The target is a BON domain-containing protein.

Target sequence: MNNFALRRAILDELEFQPHIDAGAIGVAIEENGVVRLTGHVKTYAEKIAAERAVKSVKGVKAVAQEIEVRVPGDLDLSDESIASRCVDVVRWNTATAADRIQIEVQQGWVTLEGEVDWQYQRQAAEDAVQKLAGVVGINNLLVVTPKITADDVKSRIEAALARNAELDTNKIRVVVDGKAVKLEGHVRHWRERSACEQAAWGVPGVSRVENCILIA

Starting minibinder: QSLYERFEEALDKSKDGSLEDYYKISGLFTELIEELLGKDNKEERDEAVKKFKKFAKRVEKKLEEEQ

Backbone model:
């Protein structure tokens, strides 16, 4: 697909999204399927939605996401108000880990610090915060500190990948070093890359995943 | 269908407590809470929080049992 066709497909996909003002987003095709996103959106959730939409387009191999969140004046909450809402939604969304999570807000940037037992809790805290009014960015510093470690982490990850009919596991390499997992290889789409990462996180005892899989 | 009804329906359909269901229901819950905070409806908020906490504990327990 040439760069004109790829850029058109990206613009069409952004315009298809009901919650994105595509006119405020700049799209530039760098070399080799690398896409640069610029411009501005009104909410952090919209920024994430735009990146996800672009990643779903065939031929997109990487995204340099530089979209600015510009909160409208009537939604521009104080850092104190944002922090109060963050505490509540994080407490409610991570129930069993809530007391171990600290929240700081500066100029609409939310920092999450602390420990959780599972990656899904780490992701849930981020997802809950990203939907709040006034948030311009999230710095997720939560550390996954598993309570339970499975035996033979590598083999379990490889089995989880093999169960996924959409993955060609011959092109995916799993490297385990203690509690850290490194994923290498090639997949066809961002959805497949995300599925590989989820498989690694699903194994008990994994505290870090370095996803080095390339879109081919 | 109201956001609260969608949340309850998703909870009822999630008998196994999968992570896929957790992400879906967590998303609905967060949208619902933002709506309820805007309306200052503490009673519905507290009930939704209670239901979600029970579900979240079920998901965690299932993950631990699959060890």
């Amino acid at each position: 697909m040439n760069n004109f066709a790829l850029r058109r497909a990206i613009l069409d996909e952004l315009e298809f999204q009901p919650h994105i003002d595509a006119g405020a987003i700049g799209v530039a095709i760098e070399e080799n399927g690398v896409v640069r996103l610029t411009g501005h959106v009104k909410t952090y959730a919209e920024k994430i939605a735009a990146e996800r939409a672009v990643k779903s387009v065939k031929g997109v191999k990487a995204v340099a996401q530089e979209i600015e969140v510009r909160v409208p004046g009537d939604l521009d909450l104080s850092d104190e108000s944002i922090a109060s809402r963050c505490v509540d939604v994080v407490r409610w969304n991570t129930a069993t880990a809530a007391d171990r999570i600290q929240i700081e807000v500066q100029q609409g940037w939310v920092t999450l610090e602390g420990e959780v037992d599972w990656q899904y809790q780490r992701q849930a805290a981020e997802d809950a915060v990203q939907k709040l009014a006034g948030v311009v960015g999230i710095n997720n510093l939560l550390v996954v500190t598993p309570k339970i470690t499975a035996d033979d982490v590598k083999s379990r990850i490889e089995a989880a990948l093999a169960r996924n009919a959409e993955l060609d596991t011959n092109k995916i390499r799993v490297v385990v070093d203690g509690k850290a997992v490194k994923l290498e290889g090639h997949v066809r789409h961002w959805r497949e890359r995300s599925a590989c990462e989820q498989a690694a996180w699903g194994v008990p005892g994994v505290s870090r995943v370095e996803n080095c899989i390339l879109i081919a | 269908q109201s956001l609260y009804e969608r949340f309850e329906e998703a909870l009822d359909k999630s008998k196994d407590g999968s992570l896929e269901d957790y992400y879906k229901i967590s998303g609905l819950f967060t949208e619902l809470i933002e709506e309820l905070l805007g309306k200052d409806n503490k009673e519905e908020r507290d009930e939704a929080v209670k239901k979600f906490k029970k579900f979240a504990k079920r998901v965690e327990k299932k993950l631990e049992e699959e060890q």

Every structure and every change in binding described here is a computed prediction, not a measurement.

The first mutant is p.Phe52Asn/p.Glu60Leu/p.Glu64Trp, all in the binder's third helix. Phe52 rests against the target's Trp92 and Asn93, Glu60 hydrogen-bonds to its Thr96 near the like-charged Asp117, and Glu64 touches its Ile148. With these swaps, the binder is predicted to grip the target worse. No reliable bound arrangement emerges, so the loss cannot be traced to one contact. The starting sequence remains the working design.

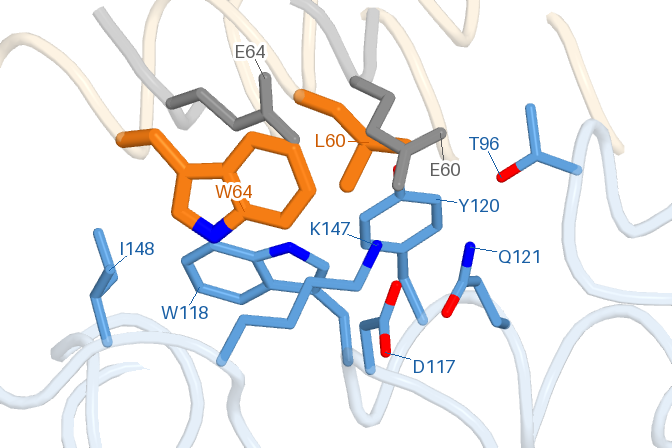
Swaps p.Glu60Leu/p.Glu64Trp near target Thr96, Asp117 and Ile148, with old side chains gray, new ones orange and target residues blue. Here and below, any dashes link polar atoms that lie close in one sampled model; only those that persist from model to model count as bonds in the text.

In p.Tyr22Phe/p.Glu31Arg/p.Ala56His, two swaps fall in the second helix. There Tyr22 lies against target Tyr120 and Ala124 and hydrogen-bonds to the Asn93 backbone, while Glu31 forms a salt bridge with target Lys131. Ala56, in the third helix, only grazes target Tyr120. For this binder, the set greatly helps predicted binding and is carried forward. Phe22 keeps the packing without the hydrogen bond, and Arg31 hardly reaches Lys131. His56 settles against target residues 93 to 95 and hydrogen-bonds to Tyr120 and the Trp92 backbone. Elsewhere, binder Glu34 gains a salt bridge to target Arg85. The histidine plausibly fills space that alanine leaves empty, though the swaps share the credit.

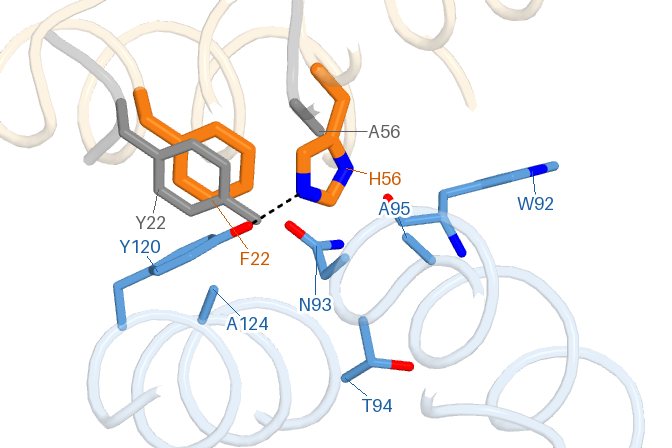
Swaps p.Tyr22Phe/p.Ala56His beside target Trp92, Asn93, Tyr120 and Ala124.

The mutant p.His56Phe exchanges that doubly hydrogen-bonded ring for a nonpolar one. Taken on its own, it appears to strongly disfavor modelled binding. The binder has no dependable placement, suggesting that this site needs histidine's polar nitrogens or smaller size, and that aromaticity is not enough.

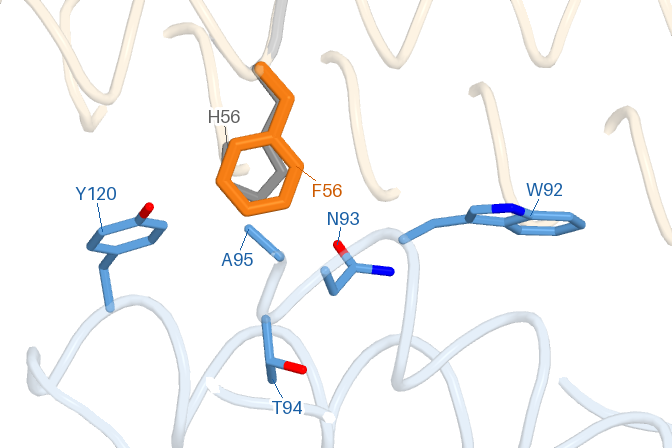
Swap p.His56Phe laid onto the earlier pose, with target Trp92, Asn93 and Tyr120.

Next, p.Tyr23Phe/p.Asp40Gly/p.His56Leu alters the same histidine, along with Tyr23, which lies against target Tyr120 and Gln123, and Asp40, a loop residue with no lasting target contact. The binder is expected to hold the target far less firmly. No clear complex is found. Leucine, like phenylalanine, cannot make histidine's hydrogen bonds, although the other swaps may contribute.

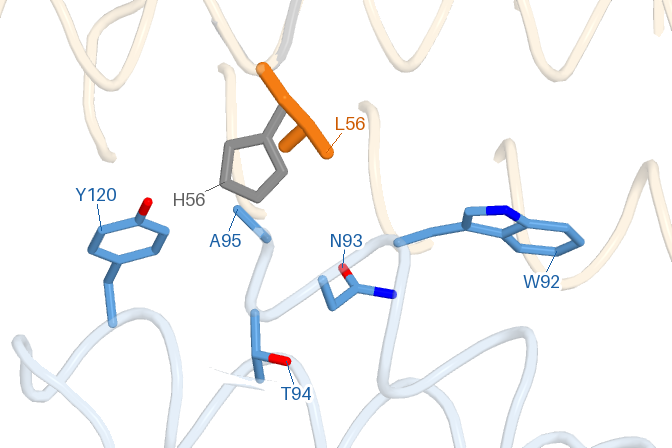
Swap p.His56Leu laid onto the earlier pose, with target Trp92, Asn93 and Tyr120.

The swap p.Gly38Leu adds a side chain at a second-helix position that has no regular partner on the target. In predicted binding, this mutant outperforms the working design and replaces it. Leu38 makes no consistent contact either, but binder Glu34 gains a hydrogen bond to the target's Ala133 backbone, and Phe52 regains contact with target Asn93. The benefit may be indirect, since leucine steadies a helix better than glycine does.

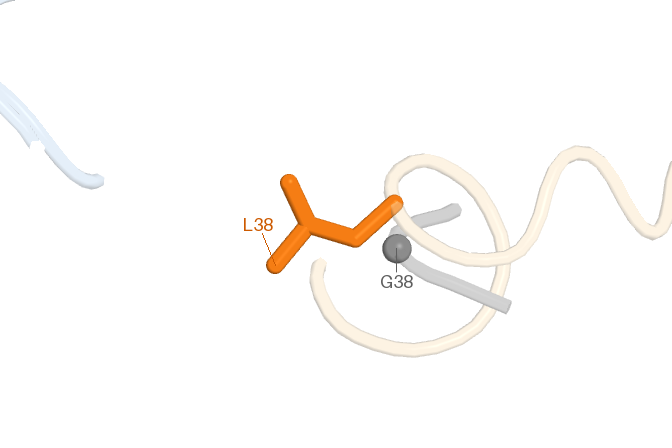
Swap p.Gly38Leu, with no target residue near enough to draw.

In p.Glu34Trp/p.Glu64Leu/p.Gln67Tyr, the outgoing Glu34 touches target Leu132 besides bonding to Arg85 and Ala133. Glu64 now has no stable contact, and the terminal Gln67 meets target Ile148 and Pro204. Against the working design, the mutant loses heavily on predicted affinity. Trp34 lies against target Arg85, Val89 and Leu132 with neither polar bond, Leu64 reaches target Trp118, and Tyr67 keeps the old partners. Binder His56 also loses its backbone hydrogen bond. Added nonpolar contact apparently fails to repay the lost polar ones.

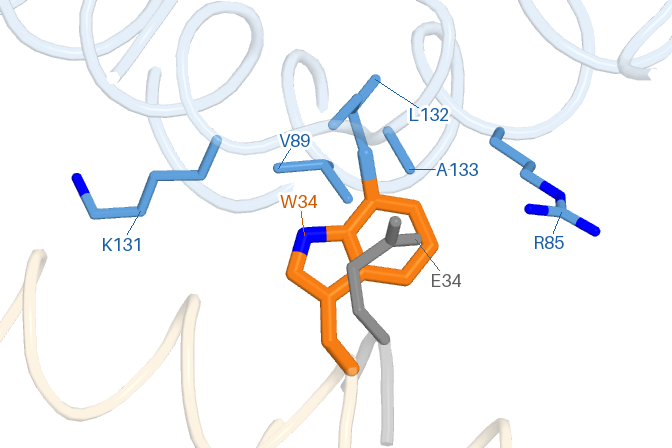
Swap p.Glu34Trp among target Arg85, Val89, Leu132 and Ala133.

The mutant p.Leu19Met/p.Glu34Asp/p.Phe52Trp shortens the acid paired with target Arg85, and changes Leu19, on target Tyr120, and Phe52, on target Trp92 and Asn93. With these swaps, the binder's computed grip is worse. Yet all three positions keep their partners, and Trp52 adds a hydrogen bond to the target's Trp92 backbone. The contacts do not explain the decline.

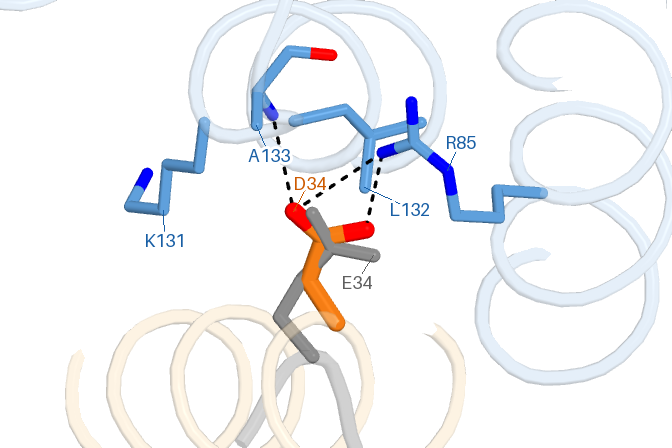
Swap p.Glu34Asp beside target Arg85, Leu132 and Ala133.

In p.Ile33Val/p.Leu37Met/p.Arg45Ile, the second-helix residues Ile33 and Leu37 touch target Trp92 and Arg85 respectively, while Arg45, in the third helix, has no persistent contact in the working design. For this binder, the combination helps predicted binding, and all three swaps are kept. Val33, Met37 and Ile45 each meet target Trp92, and Met37 still touches Arg85. Binder Thr30 also gains contact with target Val89 and a hydrogen bond to Asn93. A fuller nonpolar surround for the target's indole ring is the likely advantage.

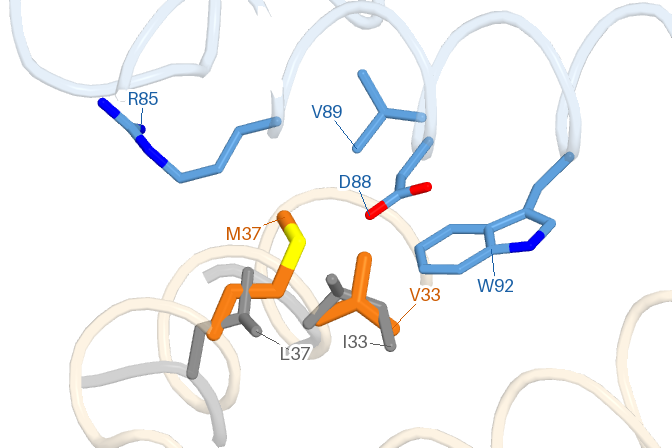
Swaps p.Ile33Val/p.Leu37Met near target Arg85, Asp88, Val89 and Trp92.

The mutant p.Thr30Trp/p.Glu60Met/p.Leu63Val changes that threonine, which also adjoins target Ala128 and Lys131. Glu60 hydrogen-bonds to both side chain and backbone of target Thr96, and Leu63 lies against target Trp118 and Tyr120. Taken together, the swaps appear to strongly disfavor computed binding. No convincing complex results. Tryptophan may be too large for the threonine's site, but the changes in the third helix could matter as much.

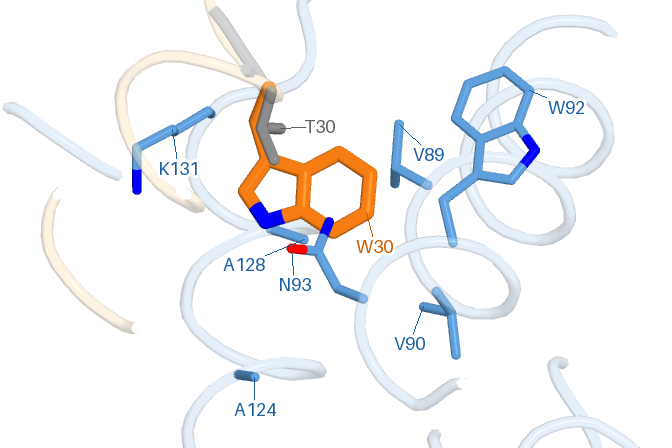
Swap p.Thr30Trp laid onto the earlier pose, with target Val89, Asn93, Ala128 and Lys131.

The swap p.Arg31Gln removes a positive charge from a side chain now resting against target Lys131. The binder is predicted to hold the target about as firmly, and the working design keeps arginine. Gln31 only brushes the lysine, so this contact probably contributes little.

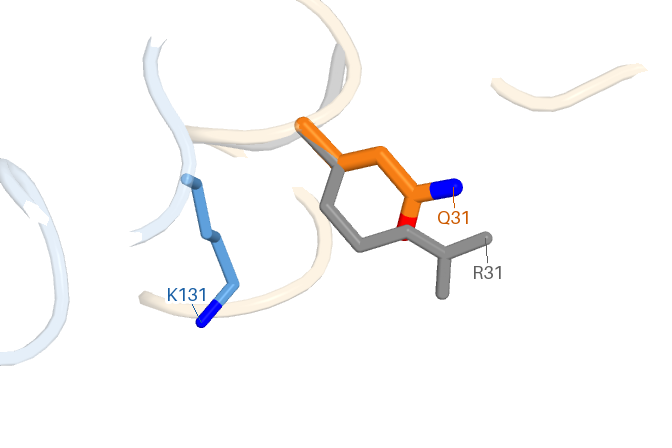
Swap p.Arg31Gln beside target Lys131.

In p.Leu19Phe/p.Ser26Asn/p.Lys53Val, the outgoing Leu19 touches target Tyr120, Ser26 hydrogen-bonds to target Asn93, and Lys53 skims target Trp92. The set underperforms the working design by a wide predicted margin. The binder sits differently, with Phe19 on target Trp118, Gly202 and Pro204, Asn26 on target Tyr120, and Val53 on target Ala95 and Thr96. Larger side chains at binder positions 19 and 26 may not fit the earlier arrangement.

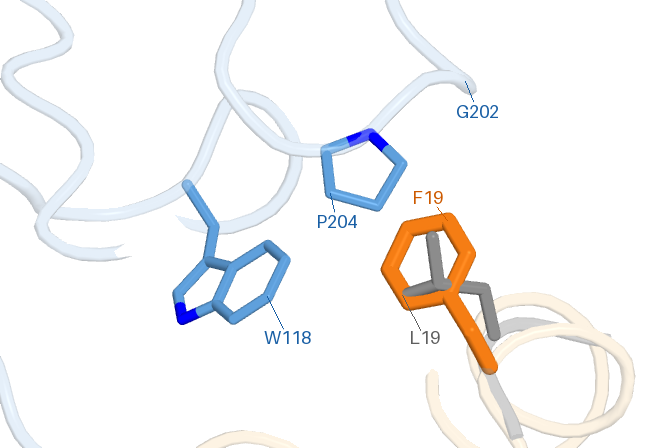
Swap p.Leu19Phe with target Trp118, Gly202 and Pro204, the old binder laid onto the new pose.

The swap p.Glu34Asn puts a shorter, neutral amide in place of the acid that engages target Arg85, Leu132 and Ala133. Against the working design, it loses on predicted affinity. Asn34 trades those contacts for a hydrogen bond to the target's Lys131 backbone, and binder Thr30 and Leu38 slip from target Val89 and Arg85. Glutamate's charge, reach or both therefore seem to matter.

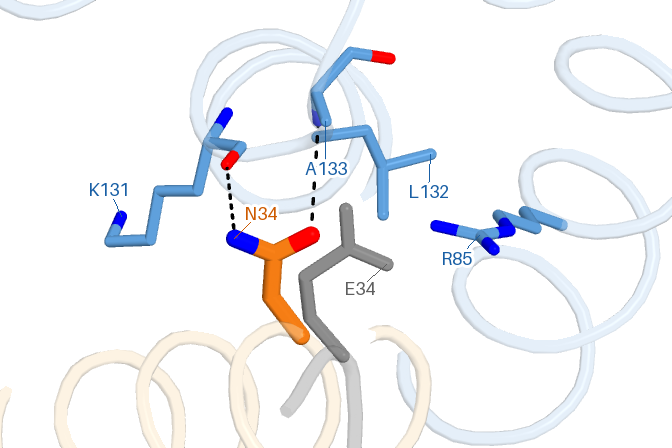
Swap p.Glu34Asn among target Arg85, Lys131, Leu132 and Ala133.

With p.Leu63Glu, a carboxylate replaces the leucine lying against target Trp118 and Tyr120. The binder is expected to hold the target much less firmly. It shifts to another pose, where Glu63 touches target Ile148. The two aromatic rings probably offer a charge little compensation for the water it would shed.

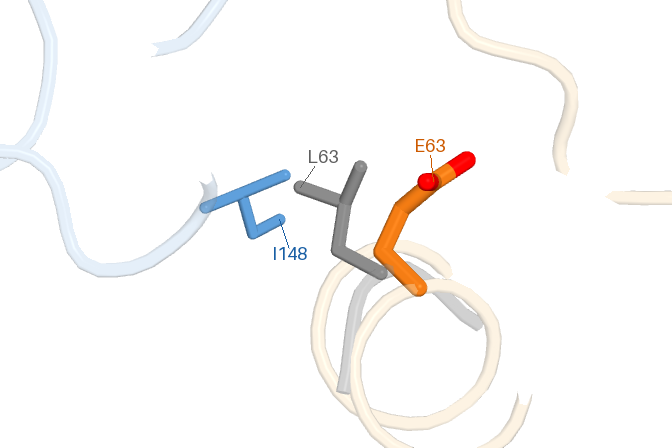
Swap p.Leu63Glu with target Ile148, the old binder laid onto the new pose.

The mutant p.Val33Arg/p.Glu34Arg/p.Glu60Phe replaces the binder's partners for target Trp92, Arg85 and Thr96, in that order. With it, the modelled grip is far worse, and no trustworthy placement is found. Likely causes include a charge in the nonpolar cluster, repulsion from Arg85 and lost hydrogen bonds to Thr96, but they cannot be separated.

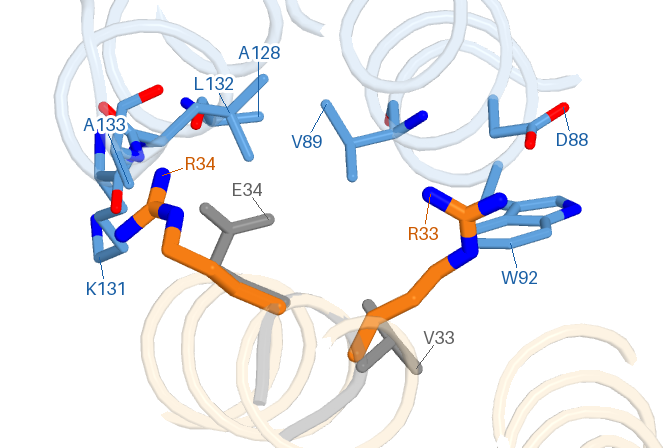
Swaps p.Val33Arg/p.Glu34Arg laid onto the earlier pose, with target Val89, Trp92, Lys131 and Leu132.

In p.Leu19Arg/p.Glu34Arg/p.Glu60Asn, the same two glutamates change along with the leucine on target Tyr120. Taken as a set, these swaps appear to sharply disfavor predicted binding. Again the bound arrangement is uncertain. Both mutants bearing Arg34 also lack Glu60, so charge reversal beside target Arg85 is a reasonable suspect without being isolated.

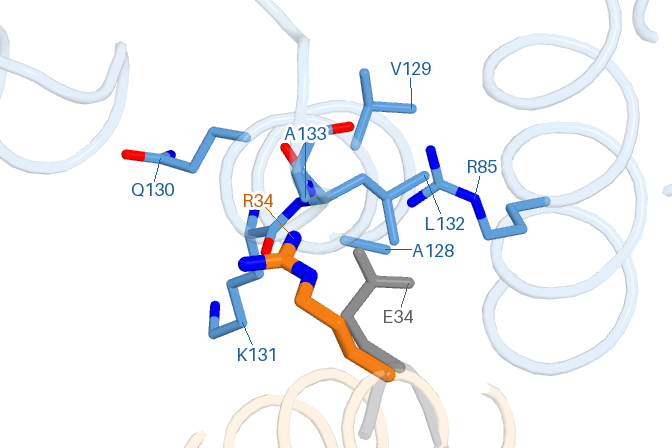
Swap p.Glu34Arg laid onto the earlier pose, with target Arg85, Lys131, Leu132 and Ala133.

The best design overall carries p.Tyr22Phe/p.Glu31Arg/p.Ile33Val/p.Leu37Met/p.Gly38Leu/p.Arg45Ile/p.Ala56His. Its interface is confidently modelled, and it is predicted to bind far better than the starting design.

Final sequence: QSLYERFEEALDKSKDGSLEDFYKISGLFTRLVEELMLKDNKEEIDEAVKKFKKFHKRVEKKLEEEQ

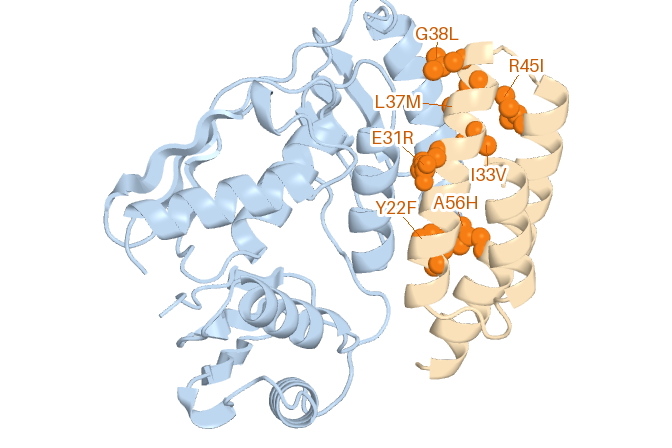
The whole final complex, with the target pale blue, the binder pale orange and side chains that differ from the start as orange spheres.

The predictions favor a binder whose second and third helices cover two aromatic patches on the target. Target Trp92 suits a nonpolar surround, supplied by binder Phe29, Val33, Met37, Ile45, Val49 and Phe52. The patch around target Trp118 and Tyr120 takes binder Leu19, Phe22, Tyr23 and Leu63. Single swaps give the clearest support to a hydrogen-bonding histidine at binder position 56, a glutamate at 34 facing target Arg85, a nonpolar side chain at 63, and leucine over glycine at 38. Position 31 accepts arginine or glutamine.

With less certainty, because the evidence comes from combined swaps, the predictions favor small hydroxyl side chains at binder positions 26 and 30 for target Asn93, and glutamate at 60 for target Thr96. They argue against nonpolar replacements for these polar anchors, charges against the aromatic patches, a positive residue at 34, and extra bulk at 26 or 30.